# Reading a nanobody interface on peptidyl-prolyl cis-trans isomerase C

Target sequence: MSKAAARHILVATEAKCLDLKKQIENGTDFAELARKHSTCPSGKQGGALGTFGRGQMVPEFDQVVFSAPVGEVQMVQTQFGYHLVEVTHRAD

Starting nanobody: EVQLVESGGGLVQAGGSLRLFCAASGFTLSDYLTAWLRQAPGKRREWVALIREDGITYYADSVKDRFTISRDNAKNTVSLQMNSLKPEDTAIYFCARLEDALPPLWGQGTQVTVSS

Co-folded model of the target and the binder:
């Protein structure tokens, strides 16, 4: 079955999420932004989620993680706000 | 067993106040990110307030300065104080335990109705 590893940053607003995305695109370290800004406890570990299978995460997040190019930061909205997510590894 | 149970909903006039409670059993709320969300008729469920394990809080713009989320660690509860209520605040309010992008643990919801 499909497996992926990813990291993410959850923030409350789209504006904040886009701002952080732009900072990452300009070279700011993803893990540092996760530590500083993520509302999730995983932010303390740079946003790392470890390895998980298809269907384990909420549908919006799952769809992005199992379709996006590895290494590209994507924005996804869930009921809890806006995520920046980067797939670090995927095995299909 | 692990669950969340909301209470405190009801009918209130515009401009009034209401306090919601969310009681957790089977786990310690202060270990998790906890949220209040709401679902108005015909709309998607949206978050309104969050409290982190370390106590830092966040609010949606639509409720900022009117709603206050707080946690009572001794009672293992989270509450939502809602002031200056408006008819557009009418919704089913849900408490949720969040863990990254995993499916949340949900309460059953409590109805809040604000009449004009």
């Amino acid at each position: 079955m499909s497996k992926a590893a990813a990291r993410h940053i959850l923030v409350a607003t789209e504006a904040k999420c886009l701002d952080l995305k732009k900072q990452i695109e300009n070279g700011t370290d993803f893990a540092e932004l996760a530590r500083k800004h993520s509302t999730c406890p995983s932010g303390k570990q740079g946003g790392a989620l470890g390895t998980f299978g298809r269907g384990q995460m909420v549908p919006e997040f799952d769809q992005v993680v199992f379709s996006a190019p590895v290494g590209e930061v994507q924005m996804v909205q869930t009921q809890f706000g806006y995520h920046l997510v980067e797939v670090t590894h995927r095995a299909d | 067993e692990v669950q969340l149970v909301e209470s405190g909903g009801g009918l209130v006039q515009a401009g009034g106040s209401l306090r919601l409670f969310c009681a957790a059993s089977g786990f310690t709320l202060s270990d998790y990110l906890t949220a209040w969300l709401r679902q108005a008729p015909g709309k998607r469920r949206e978050w309104v307030a969050l409290i982190r394990e370390d106590g830092i809080t966040y609010y949606a713009d639509s409720v900022k300065d009117r709603f206050t989320i707080s946690r009572d660690n001794a009672k293992n509860t989270v509450s939502l104080q809602m002031n200056s209520l408006k008819p557009e605040d009418t919704a089913i309010y849900f408490c949720a335990r969040l863990e990254d992008a995993l499916p949340p643990l949900w309460g059953q919801g409590t109805q809040v109705t604000v009449s004009s």

The target site includes a largely nonpolar surface (A12, L49, M57, V58, F61, F80), the polar H8 and S42, and a stretch running through T39 and P41 to K44. Mutations are all in the nanobody, numbered sequentially along its chain. Each variant is built on and compared with the current lead, initially the starting design. Nothing was tested in the laboratory: all structures and binding outcomes are computed.

## L98->E + A101->V

Q: In CDR3, L98 touches target F80, while A101 meets target M57 and F61 and forms a backbone hydrogen bond with V58. Is L98->E + A101->V predicted to be favourable or unfavourable for binding?

A: Strongly unfavourable, with no reliable pose. Charge beside an aromatic ring or crowding at 101 could be responsible.

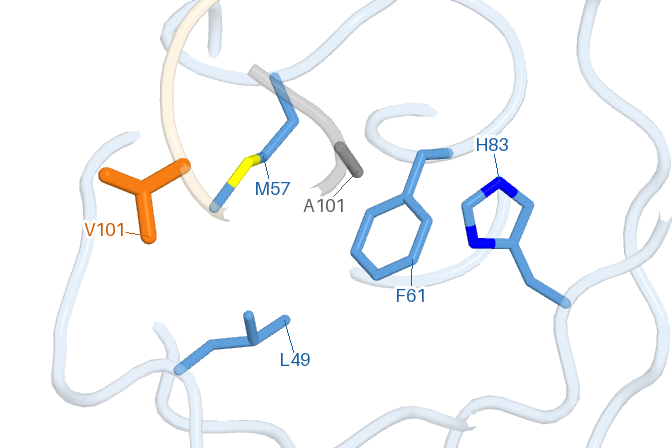
A101->V overlaid on the earlier pose near target M57 and F61, with the old side chain gray, the new orange and target residues blue. Each close-up shows one of several predicted models, with close polar atoms joined by dashes; the description keeps to bonds found in a majority of the models.

## P104->M

Q: CDR3's P104 rests against target F80. Does P104->M improve predicted binding?

A: No, it is a large regression, and the model cannot place the nanobody confidently. Proline's ring may hold the loop in a shape that flexible methionine cannot maintain.

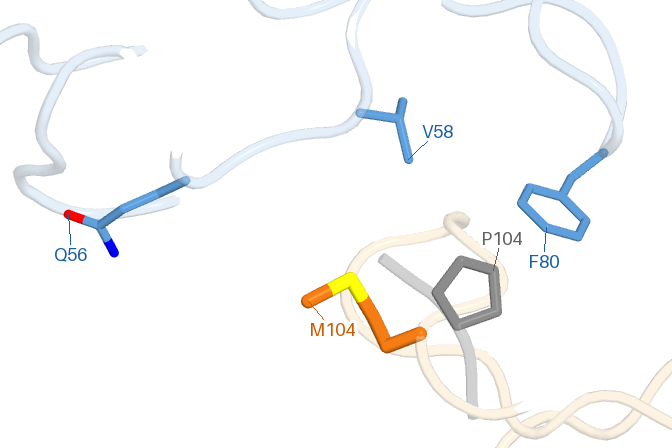
P104->M overlaid on the earlier pose, near target V58 and F80.

## A101->K

Q: A101 nestles against target M57 and F61. Is A101->K likely to gain or lose predicted affinity?

A: Likely to lose a great deal, and no dependable pose emerges. A long, charged side chain probably fits poorly in this nonpolar spot.

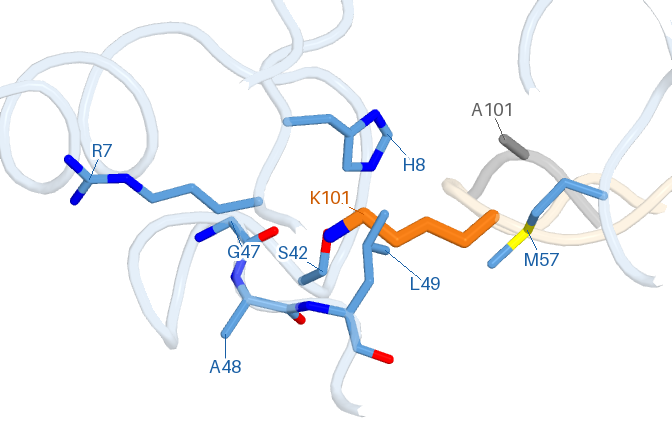
A101->K overlaid on the earlier pose, near target H8, L49 and M57.

## D100->Y

Q: CDR3's D100 hydrogen-bonds to target H8 and S42 and touches L49. State whether D100->Y is favourable in the model.

A: Very unfavourable, leaving the pose uncertain. Tyrosine's bulky ring probably cannot reproduce the compact carboxylate's hydrogen bonds.

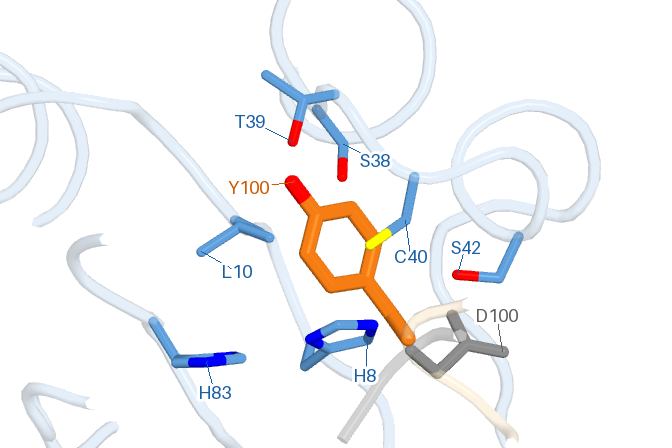
D100->Y overlaid on the earlier pose, near target H8, S42 and H83.

## L50->M + E53->D

Q: In CDR2, L50 only grazes target F80, while E53 touches target P41 and forms a salt bridge with K44. Does L50->M + E53->D improve computed binding?

A: Yes, greatly, and this becomes the current lead. M50 settles against F80, as do nanobody A35 and A96, while D53 keeps both partners of E53. Closer packing around F80 may explain the gain, but neither mutation can be credited alone.

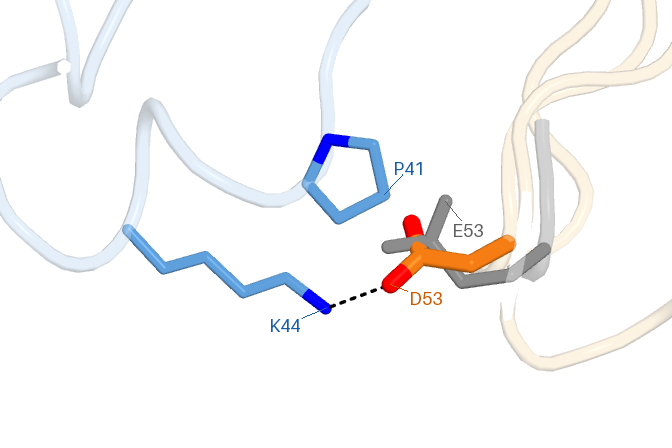
E53->D beside target P41 and K44.

## L33->E + D100->S

Q: CDR1's L33 touches target T39, and D100 bonds to target H8 and S42. Assess the expected effect of L33->E + D100->S on affinity.

A: A large loss, without a trustworthy pose. Glutamate puts charge in place of a nonpolar contact, and serine has less reach than aspartate; either could hurt.

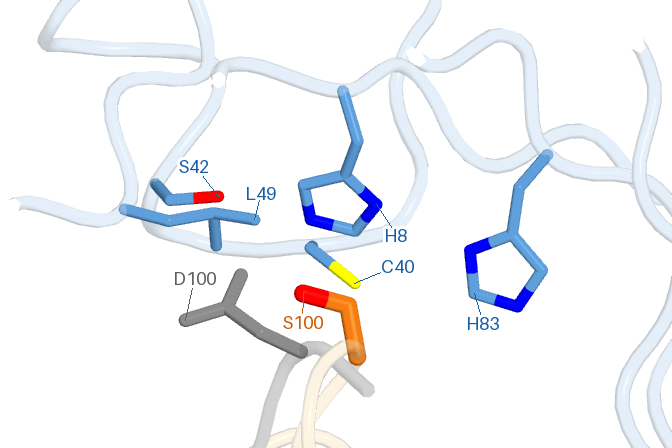
D100->S overlaid on the earlier pose, near target H8 and S42.

## L33->Y

Q: L33 lies against target T39. Is L33->Y predicted to be favourable or unfavourable?

A: Strongly unfavourable, and the binding geometry is unresolved. The space beside T39 may suit a medium aliphatic side chain better than an aromatic ring.

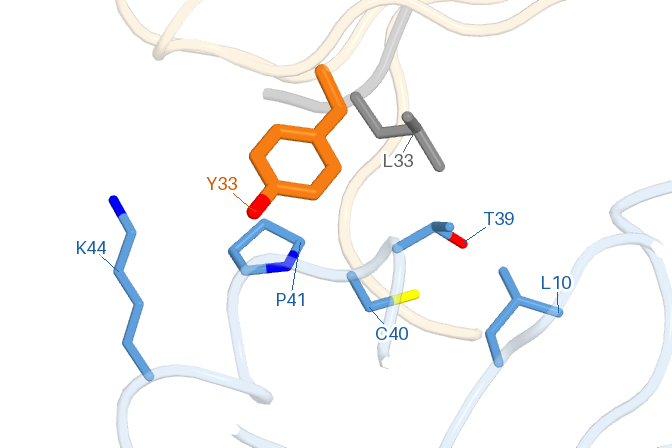
L33->Y near target T39, C40 and P41.

## D31->F + P104->W

Q: CDR1's D31 just brushes target P41, and P104 contacts target F80. Does D31->F + P104->W improve modelled binding?

A: No, it is far worse, with no convincing placement. Losing proline could suffice, as with P104->M, so the effect of F31 is unknown.

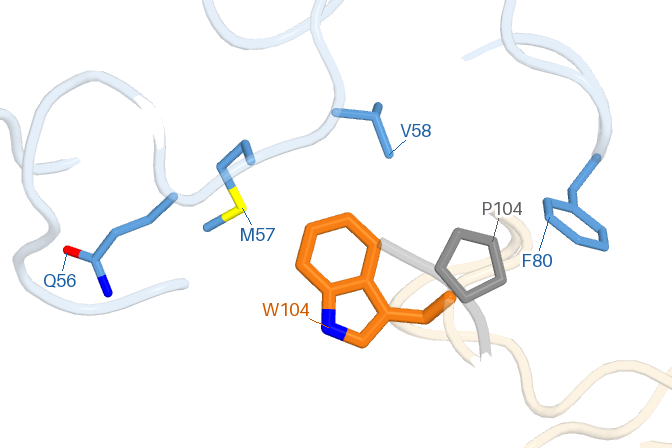
P104->W overlaid on the earlier pose, near target V58 and F80.

## A96->V + P103->M

Q: In CDR3, A96 touches target F80, and P103 touches target M57 and V58. Is A96->V + P103->M expected to gain or lose affinity?

A: To lose heavily. Both positions keep their partners, and M103 adds a backbone hydrogen bond with target Q56. Nanobody L102 reaches Q56 and P104 reaches V58, but A35 leaves F80 and A101 leaves M57. The loop may have shifted unhelpfully, through either mutation.

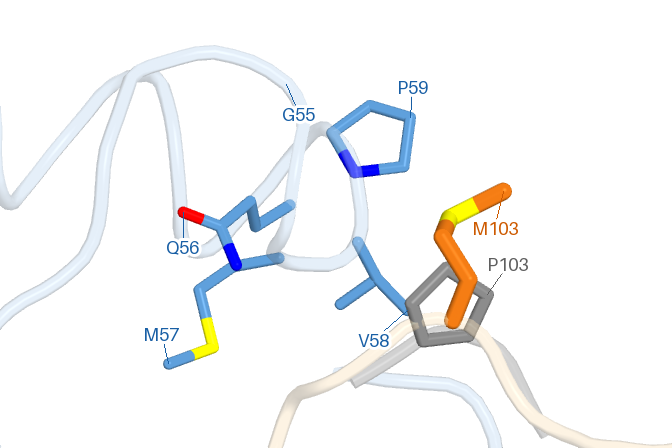
P103->M near target Q56, M57 and V58.

## M50->E

Q: M50 leans on target F80. State whether M50->E is computed to be favourable.

A: Highly unfavourable, and no reliable pose is found. Burying a carboxylate against phenylalanine probably costs hydration without supplying a polar partner.

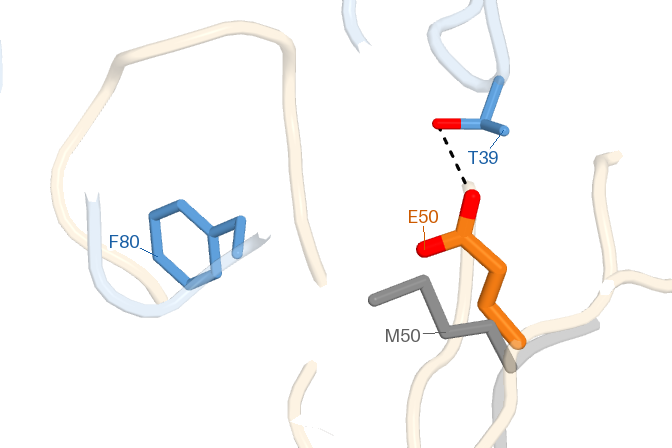
M50->E near target T39 and F80.

## R52->T + D100->L

Q: CDR2's R52 touches target T39 and hydrogen-bonds to the backbone of target S38; D100 bonds to target H8 and S42. Does R52->T + D100->L improve predicted binding?

A: No, it is a large regression with an uncertain pose. Leucine's side chain cannot hydrogen-bond, a plausible cause, though this pair alone cannot assign blame.

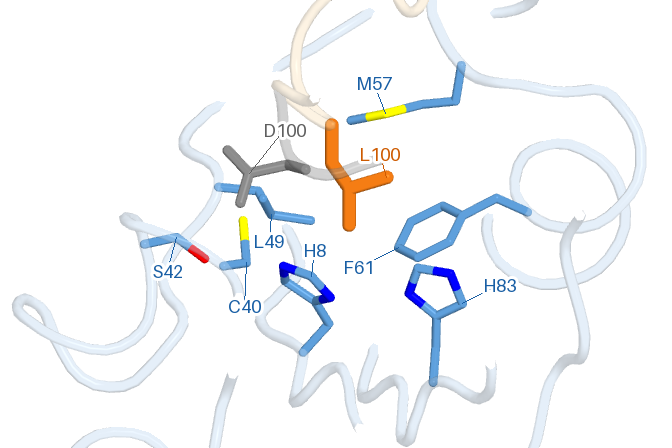
D100->L near target H8, S42 and L49.

## A101->G

Q: A101 contacts target M57 and F61 and bonds to the V58 backbone. Assess how A101->G changes predicted affinity.

A: It falls sharply. The backbone bond survives, but the M57 and F61 contacts vanish. Nanobody D100 loses its packing against target H8, and L33 moves from target T39 to C40. Alanine's methyl group seems to help seat the loop.

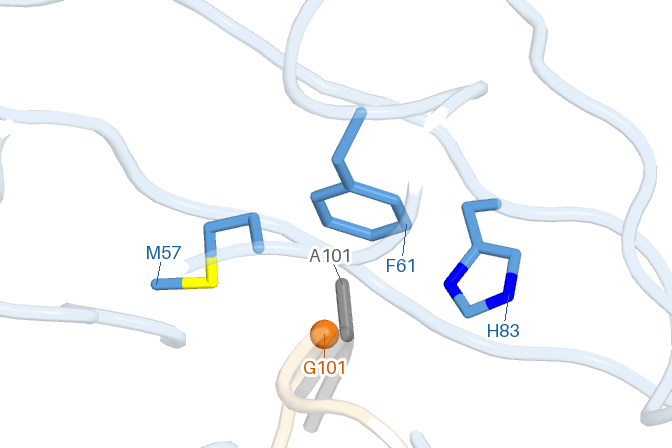
A101->G near target M57, F61 and H83.

## L102->I

Q: CDR3's L102 touches target M57. Is L102->I favourable or unfavourable in the model?

A: Unfavourable, though less severely than the earlier losses. I102 still touches M57, so the contacts do not explain it; branching nearer the backbone may suit the loop less well.

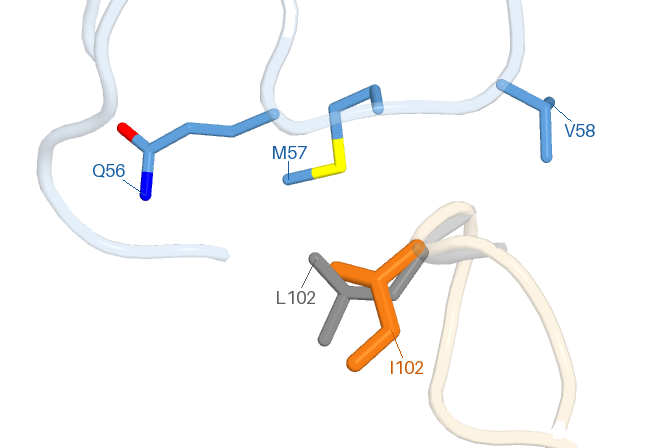
L102->I near target Q56, M57 and V58.

## D53->E + P104->V

Q: D53 touches target P41 and pairs with K44, while P104 meets target F80. Does D53->E + P104->V improve computed binding?

A: No, it is much worse, and the pose is in doubt. Glutamate reached K44 in the starting design, making the lost proline the likelier, but unproven, cause.

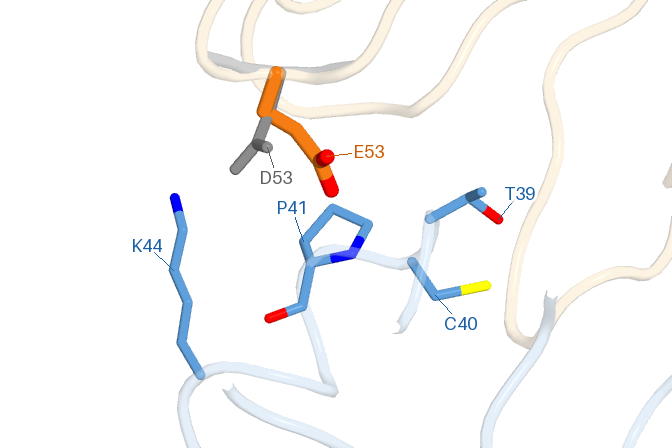
D53->E overlaid on the earlier pose, near target P41 and K44.

## R52->T

Q: R52 contacts target T39 and the S38 backbone. Is R52->T alone expected to gain or lose affinity?

A: To gain, and it becomes the current lead. T52 keeps the T39 contact without the S38 bond, and nanobody D54 forms a salt bridge with target K44. Removing a bulky positive side chain may ease that pairing. The result also points to D100->L as the problem in the earlier pair.

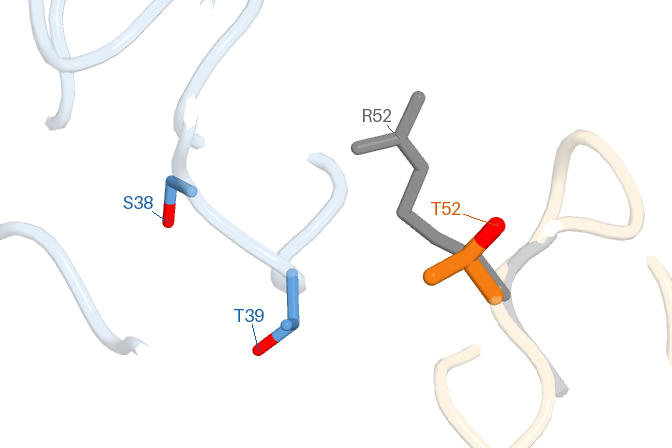
R52->T beside target S38 and T39.

## D54->P + P104->F

Q: CDR2's D54 now pairs with target K44, and P104 touches target F80. State whether D54->P + P104->F is predicted to be favourable.

A: Strongly unfavourable, with no credible pose. The variant removes both an acidic partner for K44 and a proline that may shape CDR3; their effects cannot be separated.

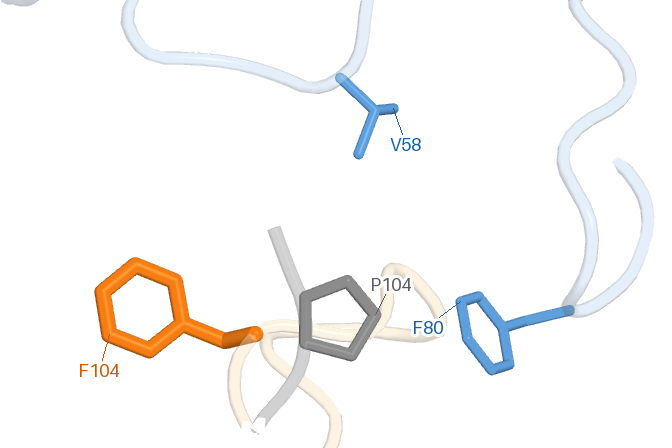
P104->F overlaid on the earlier pose, near target V58 and F80.

## D53->E + P103->Q

Q: D53 contacts target P41 and K44, and P103 contacts target M57 and V58. Does D53->E + P103->Q improve modelled binding?

A: No, it is a large regression, although both positions keep their partners. Q103 adds hydrogen bonds to the backbones of target Q56 and M57, nanobody L102 reaches Q56, and framework L37 touches target Q79. The contacts do not explain the loss; proline's rigidity may matter, but E53 could contribute.

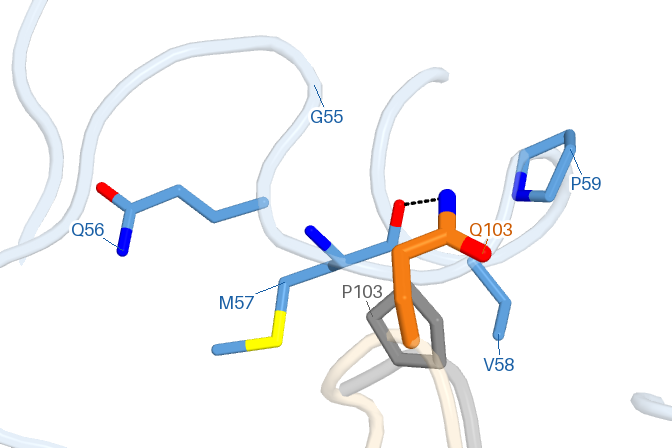
P103->Q near target Q56, M57 and V58.

## L98->V

Q: L98 sits against target F80. Assess whether L98->V gains or loses predicted affinity.

A: It gains, and becomes the current lead. V98 still touches F80, while nanobody M50 no longer does. The contacts offer no clear reason, but a smaller side chain that stays nonpolar may fit this crowded area better.

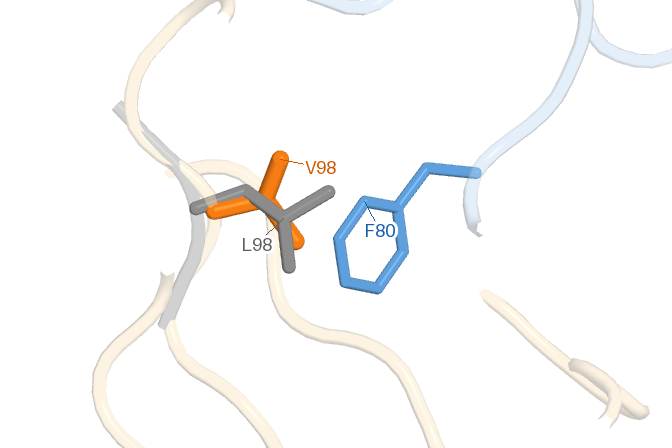
L98->V beside target F80.

## A101->V

Q: A101 touches target M57 and F61 and bonds to the V58 backbone. Is A101->V alone computed to be favourable or unfavourable?

A: Strongly unfavourable. V101 keeps these interactions, but nanobody P103 loses target M57 and V58. The extra bulk probably displaces the neighbouring part of the loop. Together with the glycine and lysine results, this suggests a space sized for alanine.

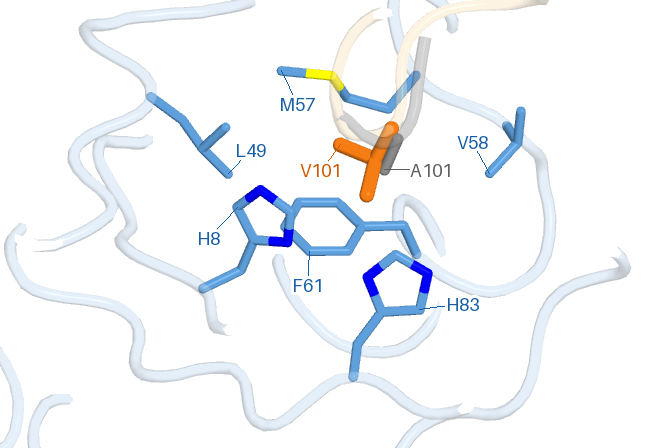
A101->V near target M57, V58 and F61.

## What this target wants from a binder

The best design carries L50->M + R52->T + E53->D + L98->V. It is predicted to bind far better than the start, with a confidently modelled interface.

Final sequence: EVQLVESGGGLVQAGGSLRLFCAASGFTLSDYLTAWLRQAPGKRREWVAMITDDGITYYADSVKDRFTISRDNAKNTVSLQMNSLKPEDTAIYFCARVEDALPPLWGQGTQVTVSS

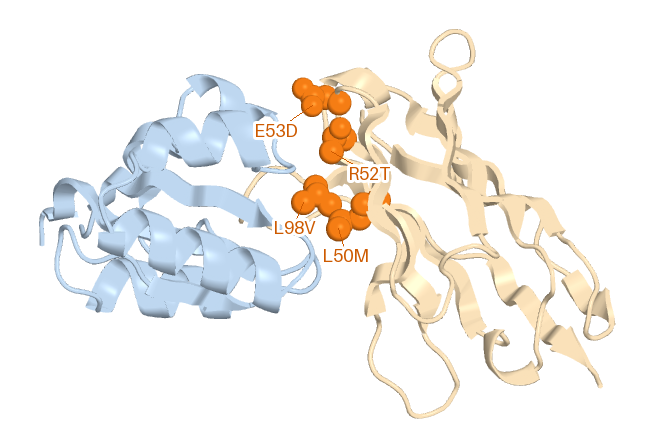
The final complex, with the target pale blue, the nanobody pale orange and side chains that differ from the start as orange spheres.

The predictions favor a nearly unchanged CDR3: aspartate at 100 for target H8 and S42, alanine at 101 against target M57 and F61, leucine at 102, and prolines at 103 and 104. The case for P103 rests only on paired mutations.

Around target F80, they favor a nonpolar cradle formed by nanobody A35, L37, W47, A96, V98, P104 and W106, with valine preferred to leucine at 98. Nearby M50, which ends up against target A12, does much better than glutamate. Beside target T39, they favor leucine at 33 and a compact threonine at 52, with aspartates at 53 and 54 pairing with target K44.

The models argue against charge in the nonpolar patches, an aromatic ring at 33, resizing A101, and replacing D100 or either CDR3 proline. Added hydrogen bonds do not guarantee better predicted binding; preserving the fit of the loop appears to matter more.